User: How does a nanobody grip a site where exposed aromatic rings, prolines and leucines sit among acidic side chains? The target is a DUF985 domain-containing protein.

Target: MQLLNLLNKYRMNASKLIQELNLQPHPEGGYYKETYRGEPRIKLDNGKERNSSTAIYYMLTNEDKSHFHKVLSDEIWLFHQGETIIIYEIDQHGELVTHLLGINFSKGESPQIVIPKGNWFAAQIESKTGFSLVSCIVAPGFEFEDFILANKQELLSQYSKYHDIISEMSL

Starting nanobody: QVQLVESGGGLVQAGDSLRLSCAASGRTDSIYWMGWFRQAPGKERERVASIWTKQGITDYADSVKGRFTISRDNAKRTLYLQMNTLKPEDTAVYYCAAVVSTMEEYWGQGTQVTVSS

Predicted complex (target, then binder):
Amino acid sequence: MQLLNLLNKYRMNASKLIQELNLQPHPEGGYYKETYRGEPRIKLDNGKERNSSTAIYYMLTNEDKSHFHKVLSDEIWLFHQGETIIIYEIDQHGELVTHLLGINFSKGESPQIVIPKGNWFAAQIESKTGFSLVSCIVAPGFEFEDFILANKQELLSQYSKYHDIISEMSL
Amino acid sequence: QVQLVESGGGLVQAGDSLRLSCAASGRTDSIYWMGWFRQAPGKERERVASIWTKQGITDYADSVKGRFTISRDNAKRTLYLQMNTLKPEDTAVYYCAAVVSTMEEYWGQGTQVTVSS
């Protein structure tokens, strides 16, 4: 009993983390909080301006998916705790790249993954139960108008050899 | 600033239908996402349905797929949730939410839906 109480003290569950970090429901599912929005303004190639960077806490649960989408800036995923996240990326050559975000280096996991701007990507936790807490950093900073959700049929027609994963991870 | 006001909740029997409305006002052209959430007593608020407003793409929680339909009337600036084949498990306060380009969230006051068996 005392060891179990000690383990619970050092390993927060999802509900406690949501409360302690003041996380809010995310539009895609899961929970998030923007923790940083850099004051300097950066001019993008398309003439729009953005903050220098943005950072969020992001929590995915086993019931959530980040469906295939792209953003106009590079996005860095930083693992903090919980289950391994699988990130599916279609790279600049149209090839599917699978990333394992986590801390088990012998399994080929990395605690830091960069998704280049303009690449389609999707994410879910590997486990059937539990959650994962990460940070996502976007530089230049994120605005929701930059978020382009994939149309499933258009993505399937463009990348037909990845039909199964696109069907599973697209809306 | 965006303001959201829900309406259409009430007490119904299992198997009934209800349609919730969410009237949006203010700078509604900055909205990129809208959704319906619900919260039963003692439970976490959960996403029910969502719509990416510029692309028109929708998504649903597994528990409501095939029974609930989210839609939006851009001219009236109103978000709808059509709830068919209601179950006692659907009993909750339902909230409308919107997210604007800078990820600021706006929430309505909520409307109670009670489904008796």
């Amino acid at each position: 009993m005392q060891l179990l109480n000690l383990l619970n003290k050092y390993r927060m569950n999802a509900s406690k983390l949501i409360q302690e970090l003041n996380l809010q429901p995310h539009p895609e599912g899961g929970y998030y909080k923007e923790t940083y929005r850099g004051e300097p303004r950066i001019k993008l190639d398309n003439g729009k301006e953005r903050n220098s960077s943005t950072a969020i806490y992001y929590m995915l649960t086993n019931e959530d998916k980040s469906h295939f989408h792209k953003v106009l800036s590079d996005e860095i995923w930083l693992f903090h705790q919980g289950e391994t996240i699988i990130i599916y990326e279609i790279d600049q050559h149209g090839e599917l790249v699978t990333h394992l975000l986590g801390i088990n280096f012998s399994k080929g996991e990395s605690p830091q993954i960069v998704i280049p701007k303009g690449n389609w990507f999707a994410a879910q936790i590997e486990s059937k139960t539990g959650f994962s807490l990460v940070s996502c950093i976007v530089a230049p900073g994120f605005e929701f108008e930059d978020f382009i959700l994939a149309n499933k049929q258009e993505l399937l027609s463009q990348y037909s050899k990845y039909h199964d994963i696109i069907s599973e991870m697209s809306l | 600033q965006v303001q959201l006001v829900e309406s259409g909740g009430g007490l119904v029997q299992a198997g009934d239908s209800l349609r919730l409305s969410c009237a949006a006002s203010g700078r509604t052209d900055s909205i990129y996402w809208m959704g319906w959430f619900r919260q039963a007593p003692g439970k976490e608020r959960e996403r029910v349905a969502s719509i990416w407003t510029k692309q028109g793409i929708t998504d649903y929680a597994d528990s409501v797929k095939g029974r609930f339909t989210i839609s939006r009337d851009n001219a009236k600036r109103t978000l709808y949730l059509q709830m068919n084949t209601l179950k006692p498990e659907d009993t909750a306060v339902y909230y409308c939410a919107a997210v604007v380009s800078t990820m600021e969230e706006y929430w309505g006051q909520g409307t109670q839906v009670t489904v008796s068996s």

Reply: It has to cover nonpolar surface while accommodating polar neighbours. All structures and binding outcomes here are computed, with no measurement to confirm them. Numbering runs sequentially along each chain, not by an antibody scheme. Each round changes the reference, the best nanobody so far.

User: Do Gln55 to Leu and Thr102 to Pro leave binding intact?

Reply: No, they severely impair predicted binding. In the reference, Gln55 in CDR2 hydrogen-bonds to the target's Leu149 backbone, and the Thr102 backbone in CDR3 bonds to target Arg37. Leucine's side chain cannot hydrogen-bond and proline constrains the loop, but without a reliable pose, either explanation is tentative.

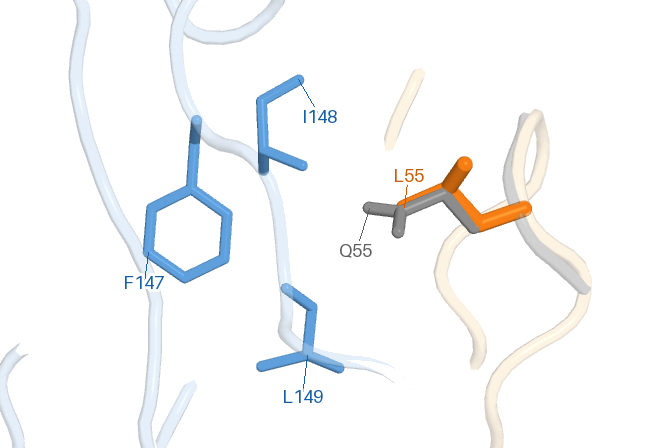
Gln55 to Leu is overlaid on the reference pose, with the old side chain gray, the new one orange and target Phe147, Ile148 and Leu149 blue. Each close-up shows one of several predicted models, with close polar atoms joined by dashes; the text goes by what most predictions agree on, which may be fewer bonds.

User: Would the binder's Tyr32 to Leu, with Gln55 to Val, be a gain or a loss?

Reply: A large predicted loss. The CDR1 tyrosine lies against target Phe144 and Glu145, hydrogen-bonding to the latter. Both replacements remove polar groups, which may be why no convincing complex emerges.

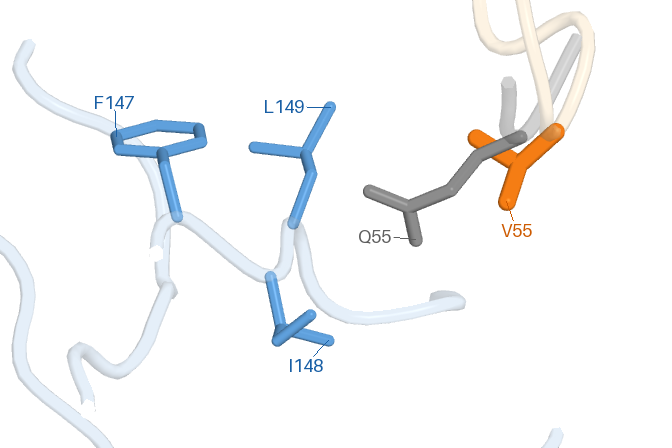
Gln55 to Val is overlaid on the reference pose near target Phe147 and Leu149.

User: Is binder Tyr32 to Arg, with Ile57 to Leu, an upgrade?

Reply: No, a steep predicted downgrade. Arginine removes the ring beside target Phe144, and leucine reshapes a CDR2 side chain touching target Leu149 and Leu171. The variant's own contacts are uncertain.

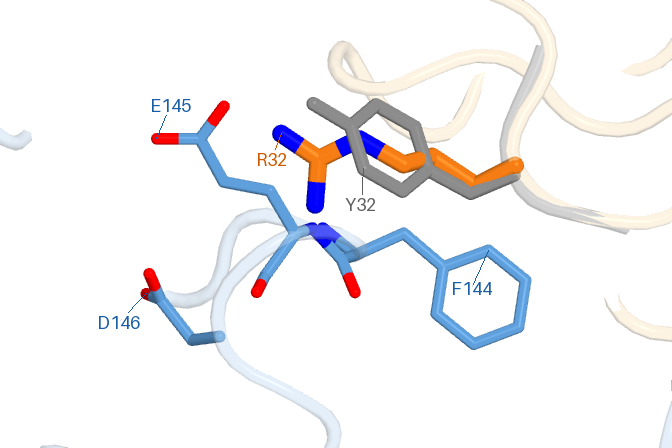
Binder Tyr32 to Arg is overlaid on the reference pose near target Phe144 and Glu145.

User: Do Gln55 to Leu and Ile57 to Trp improve or worsen binding?

Reply: They greatly worsen it in the prediction. Glutamine's bond is forfeited and tryptophan may crowd target Leu149, though the variant cannot be placed reliably.

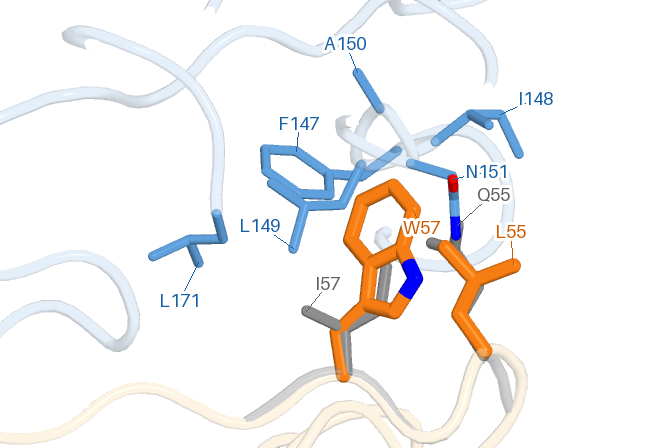
Ile57 to Trp and Gln55 to Leu are overlaid on the reference pose near target Leu149 and Leu171.

User: Does binding survive Gln55 to Asn and Glu105 to Met?

Reply: Yes, and it is predicted to improve, so this becomes the reference. Position 105 in CDR3 trades a hydrogen bond with target Tyr32 for packing against target Gln24 and Pro25, plausibly suiting a flexible nonpolar chain. The shorter Asn55 loses the backbone bond and only grazes target Leu149.

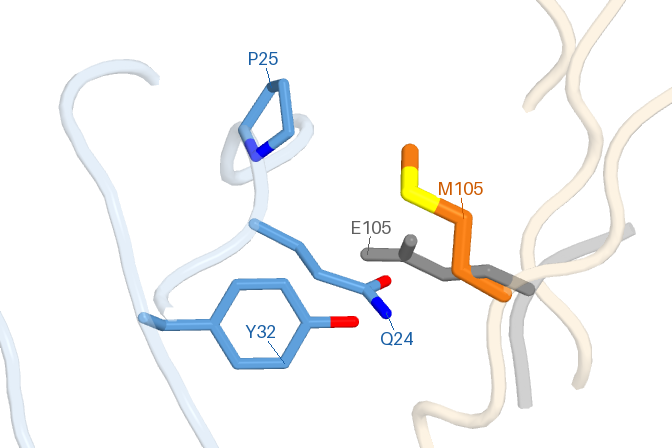
Glu105 to Met is shown with target Gln24, Pro25 and Tyr32.

User: Are Ser101 to Asp and Met103 to Ile a gain or a loss?

Reply: Neither, as modelled, so the reference stays. These CDR3 positions keep their backbone bonds to target Phe144 and Tyr32, and isoleucine covers much the same aromatic patch as methionine.

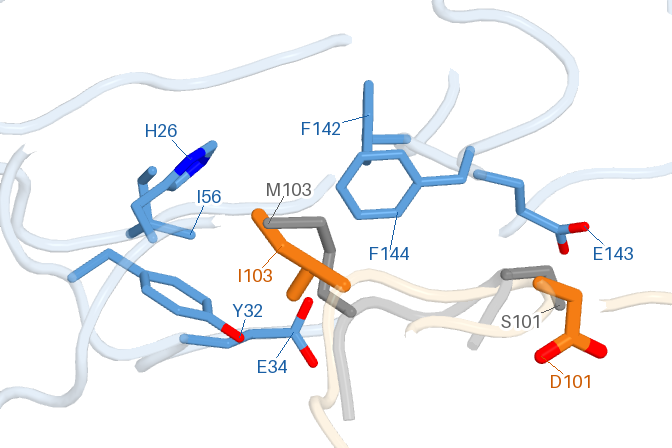
Met103 to Ile and Ser101 to Asp are shown with target Tyr32, Phe142 and Phe144.

User: Is returning Met105 to Glu an upgrade?

Reply: No, a large predicted downgrade. Methionine's packing on target Gln24 and Pro25 gives way to an uncertain pose. This isolated change suggests that methionine drives the earlier gain.

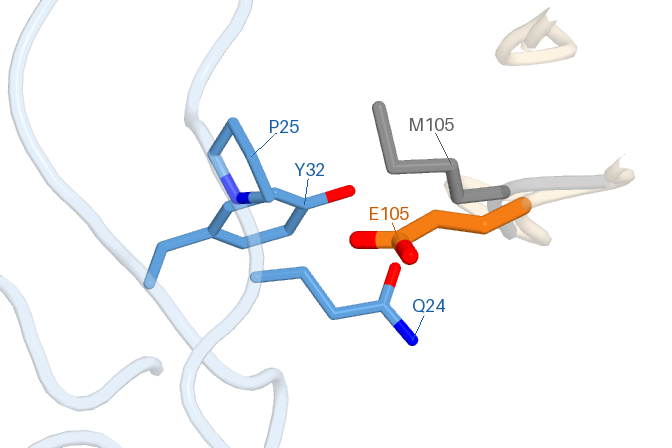
Met105 to Glu is overlaid on the reference pose near target Gln24 and Pro25.

User: Do Val99 to Ile and Thr102 to Leu help or hurt?

Reply: They hurt predicted binding. Ile99 in CDR3 keeps valine's contacts with target Pro27 and Phe144, while Leu102 leaves target Arg37 for Glu143. The lost Arg37 bond may be responsible.

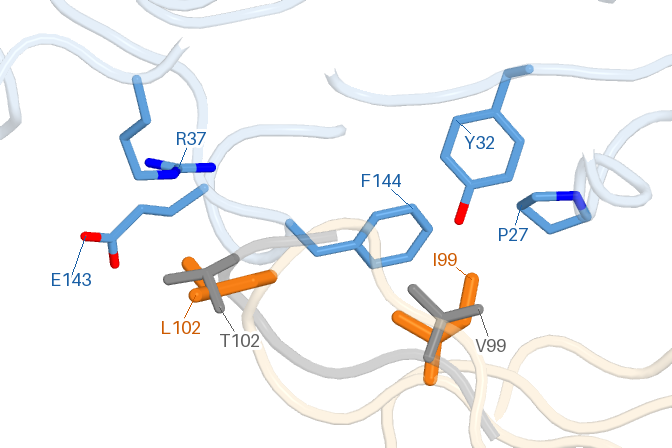
Val99 to Ile and Thr102 to Leu are shown with target Pro27, Arg37 and Glu143.

User: Do Asp59 to Gly and Ser101 to Pro leave binding intact?

Reply: No, predicted binding falls sharply. Glycine gives up most of aspartate's CDR2 contact with target Leu171. Pro101 retains the backbone bond to target Phe144, but neighbouring Thr102 loses target Arg37, perhaps through loop strain.

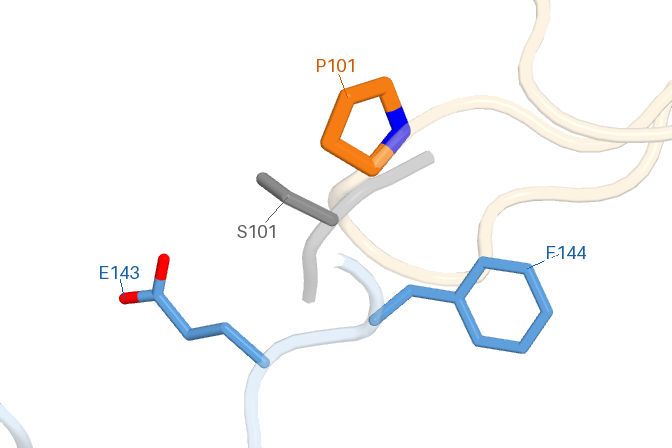
Ser101 to Pro is shown with target Glu143 and Phe144.

User: Would Ile57 to Pro and Ser101 to Phe be a gain or a loss?

Reply: A heavy computed loss. Phe101 adds packing on target Glu143, but Pro57 no longer reaches target Leu171, and binder Thr102 again releases Arg37.

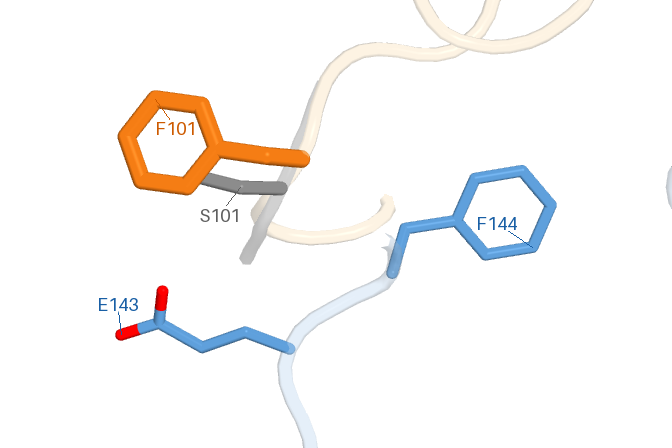
Ser101 to Phe is shown with target Glu143 and Phe144.

User: Is returning Asn55 to Gln an upgrade?

Reply: Yes, a predicted upgrade, and the new reference, with Met105 retained. The extra methylene apparently lets the amide reach target Leu149, restoring both packing and the backbone bond.

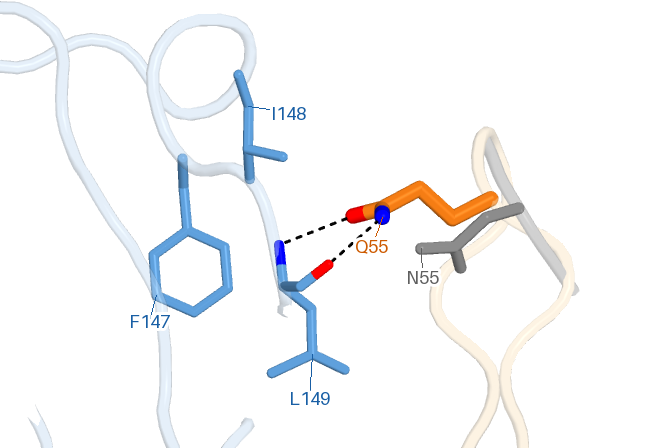
Asn55 to Gln is shown with target Phe147, Ile148 and Leu149.

User: Do binder Tyr32 to Lys and Ser101 to Tyr improve or worsen binding?

Reply: They are predicted to worsen it greatly. Lysine bonds to the target backbone at Phe144 and Phe147, but the old bonds to target Glu145 and Glu143 disappear, as does the one to Arg37. New hydrogen bonds need not repay lost ones.

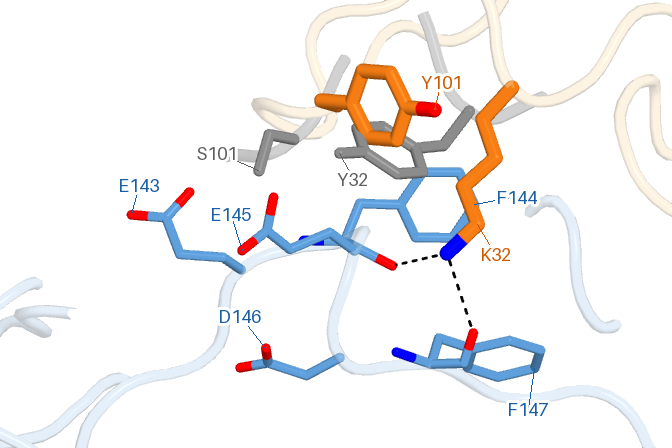
Binder Tyr32 to Lys and Ser101 to Tyr are shown with target Glu143 through Phe147.

User: Does binding survive Trp52 to Met and Ser101 to His?

Reply: Yes, essentially untouched in the prediction, and the reference stays. Met52 in CDR2 keeps target Phe147 and Leu149 but gives up Pro27, Glu28, Phe144 and Leu171, while His101 loses the bond to target Glu143. The contacts do not explain this tolerance.

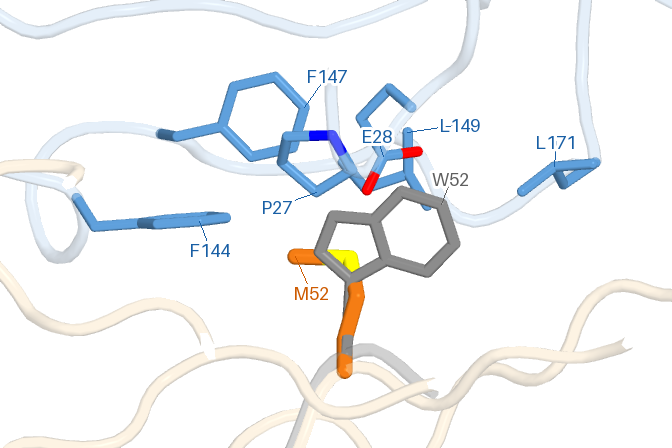
Trp52 to Met is shown with target Pro27, Phe147 and Leu149.

User: Would binder Tyr32 to Phe and Met103 to Ser be a gain or a loss?

Reply: A predicted gain, and both are kept. Phenylalanine still rests on target Phe144 and Glu145 without tyrosine's hydrogen bond. Serine sheds much of methionine's packing, yet touches target Phe144 and keeps the backbone bond to target Tyr32. Framework Trp107 gains a bond to target Gln24, so the interface may resettle, but neither change can be credited alone.

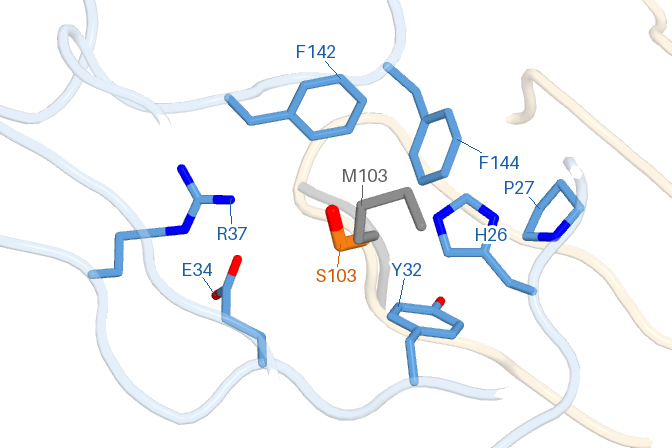
Met103 to Ser is shown with target Tyr32, Phe142 and Phe144.

User: Is a round with Ile57 to Phe and Ser103 to Gly an upgrade?

Reply: No, a large predicted downgrade, with no dependable pose. Phenylalanine may be too bulky beside target Leu149, and glycine may loosen the loop that meets target Tyr32 and Phe144.

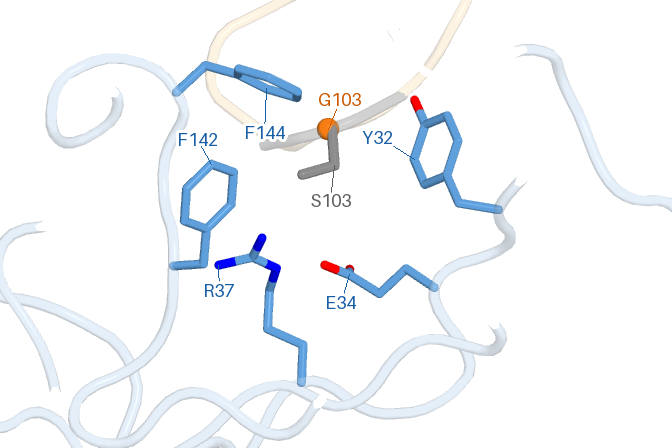
Ser103 to Gly is overlaid on the reference pose near target Tyr32 and Phe144.

User: Which design comes out best?

Reply: The one carrying Tyr32 to Phe, Met103 to Ser and Glu105 to Met, predicted to bind far better than the start: QVQLVESGGGLVQAGDSLRLSCAASGRTDSIFWMGWFRQAPGKERERVASIWTKQGITDYADSVKGRFTISRDNAKRTLYLQMNTLKPEDTAVYYCAAVVSTSEMYWGQGTQVTVSS

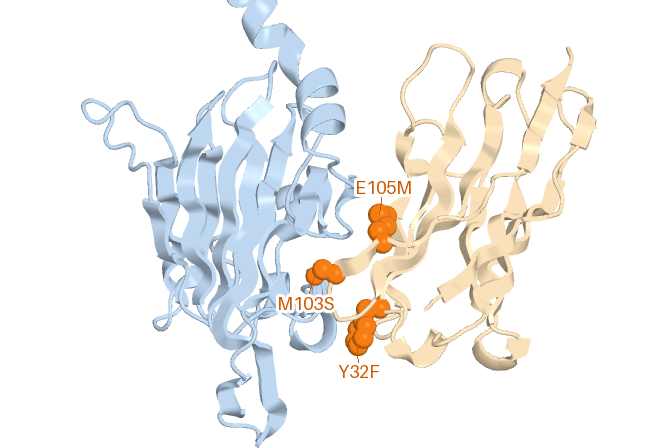
The final complex shows the target pale blue, the binder pale orange and the changed side chains as orange spheres.

User: What does this target want from a binder?

Reply: The predictions most clearly favor binder Met105 against target Gln24 and Pro25, and Gln55, long enough to bond to the target's Leu149 backbone. Paired changes suggest an aromatic ring at binder position 32 beside target Phe144, isoleucine at 57, and a CDR3 backbone at 101 to 103 that bonds to target Phe144, Arg37 and Tyr32. Serine, threonine and serine suit that stretch, and bulk seems dispensable at 103.

The predictions disfavor Glu105 and Asn55. Less certainly, because those changes come in pairs, they argue against aliphatic residues at 55, large rings at 57, and proline or glycine in the contacting loops.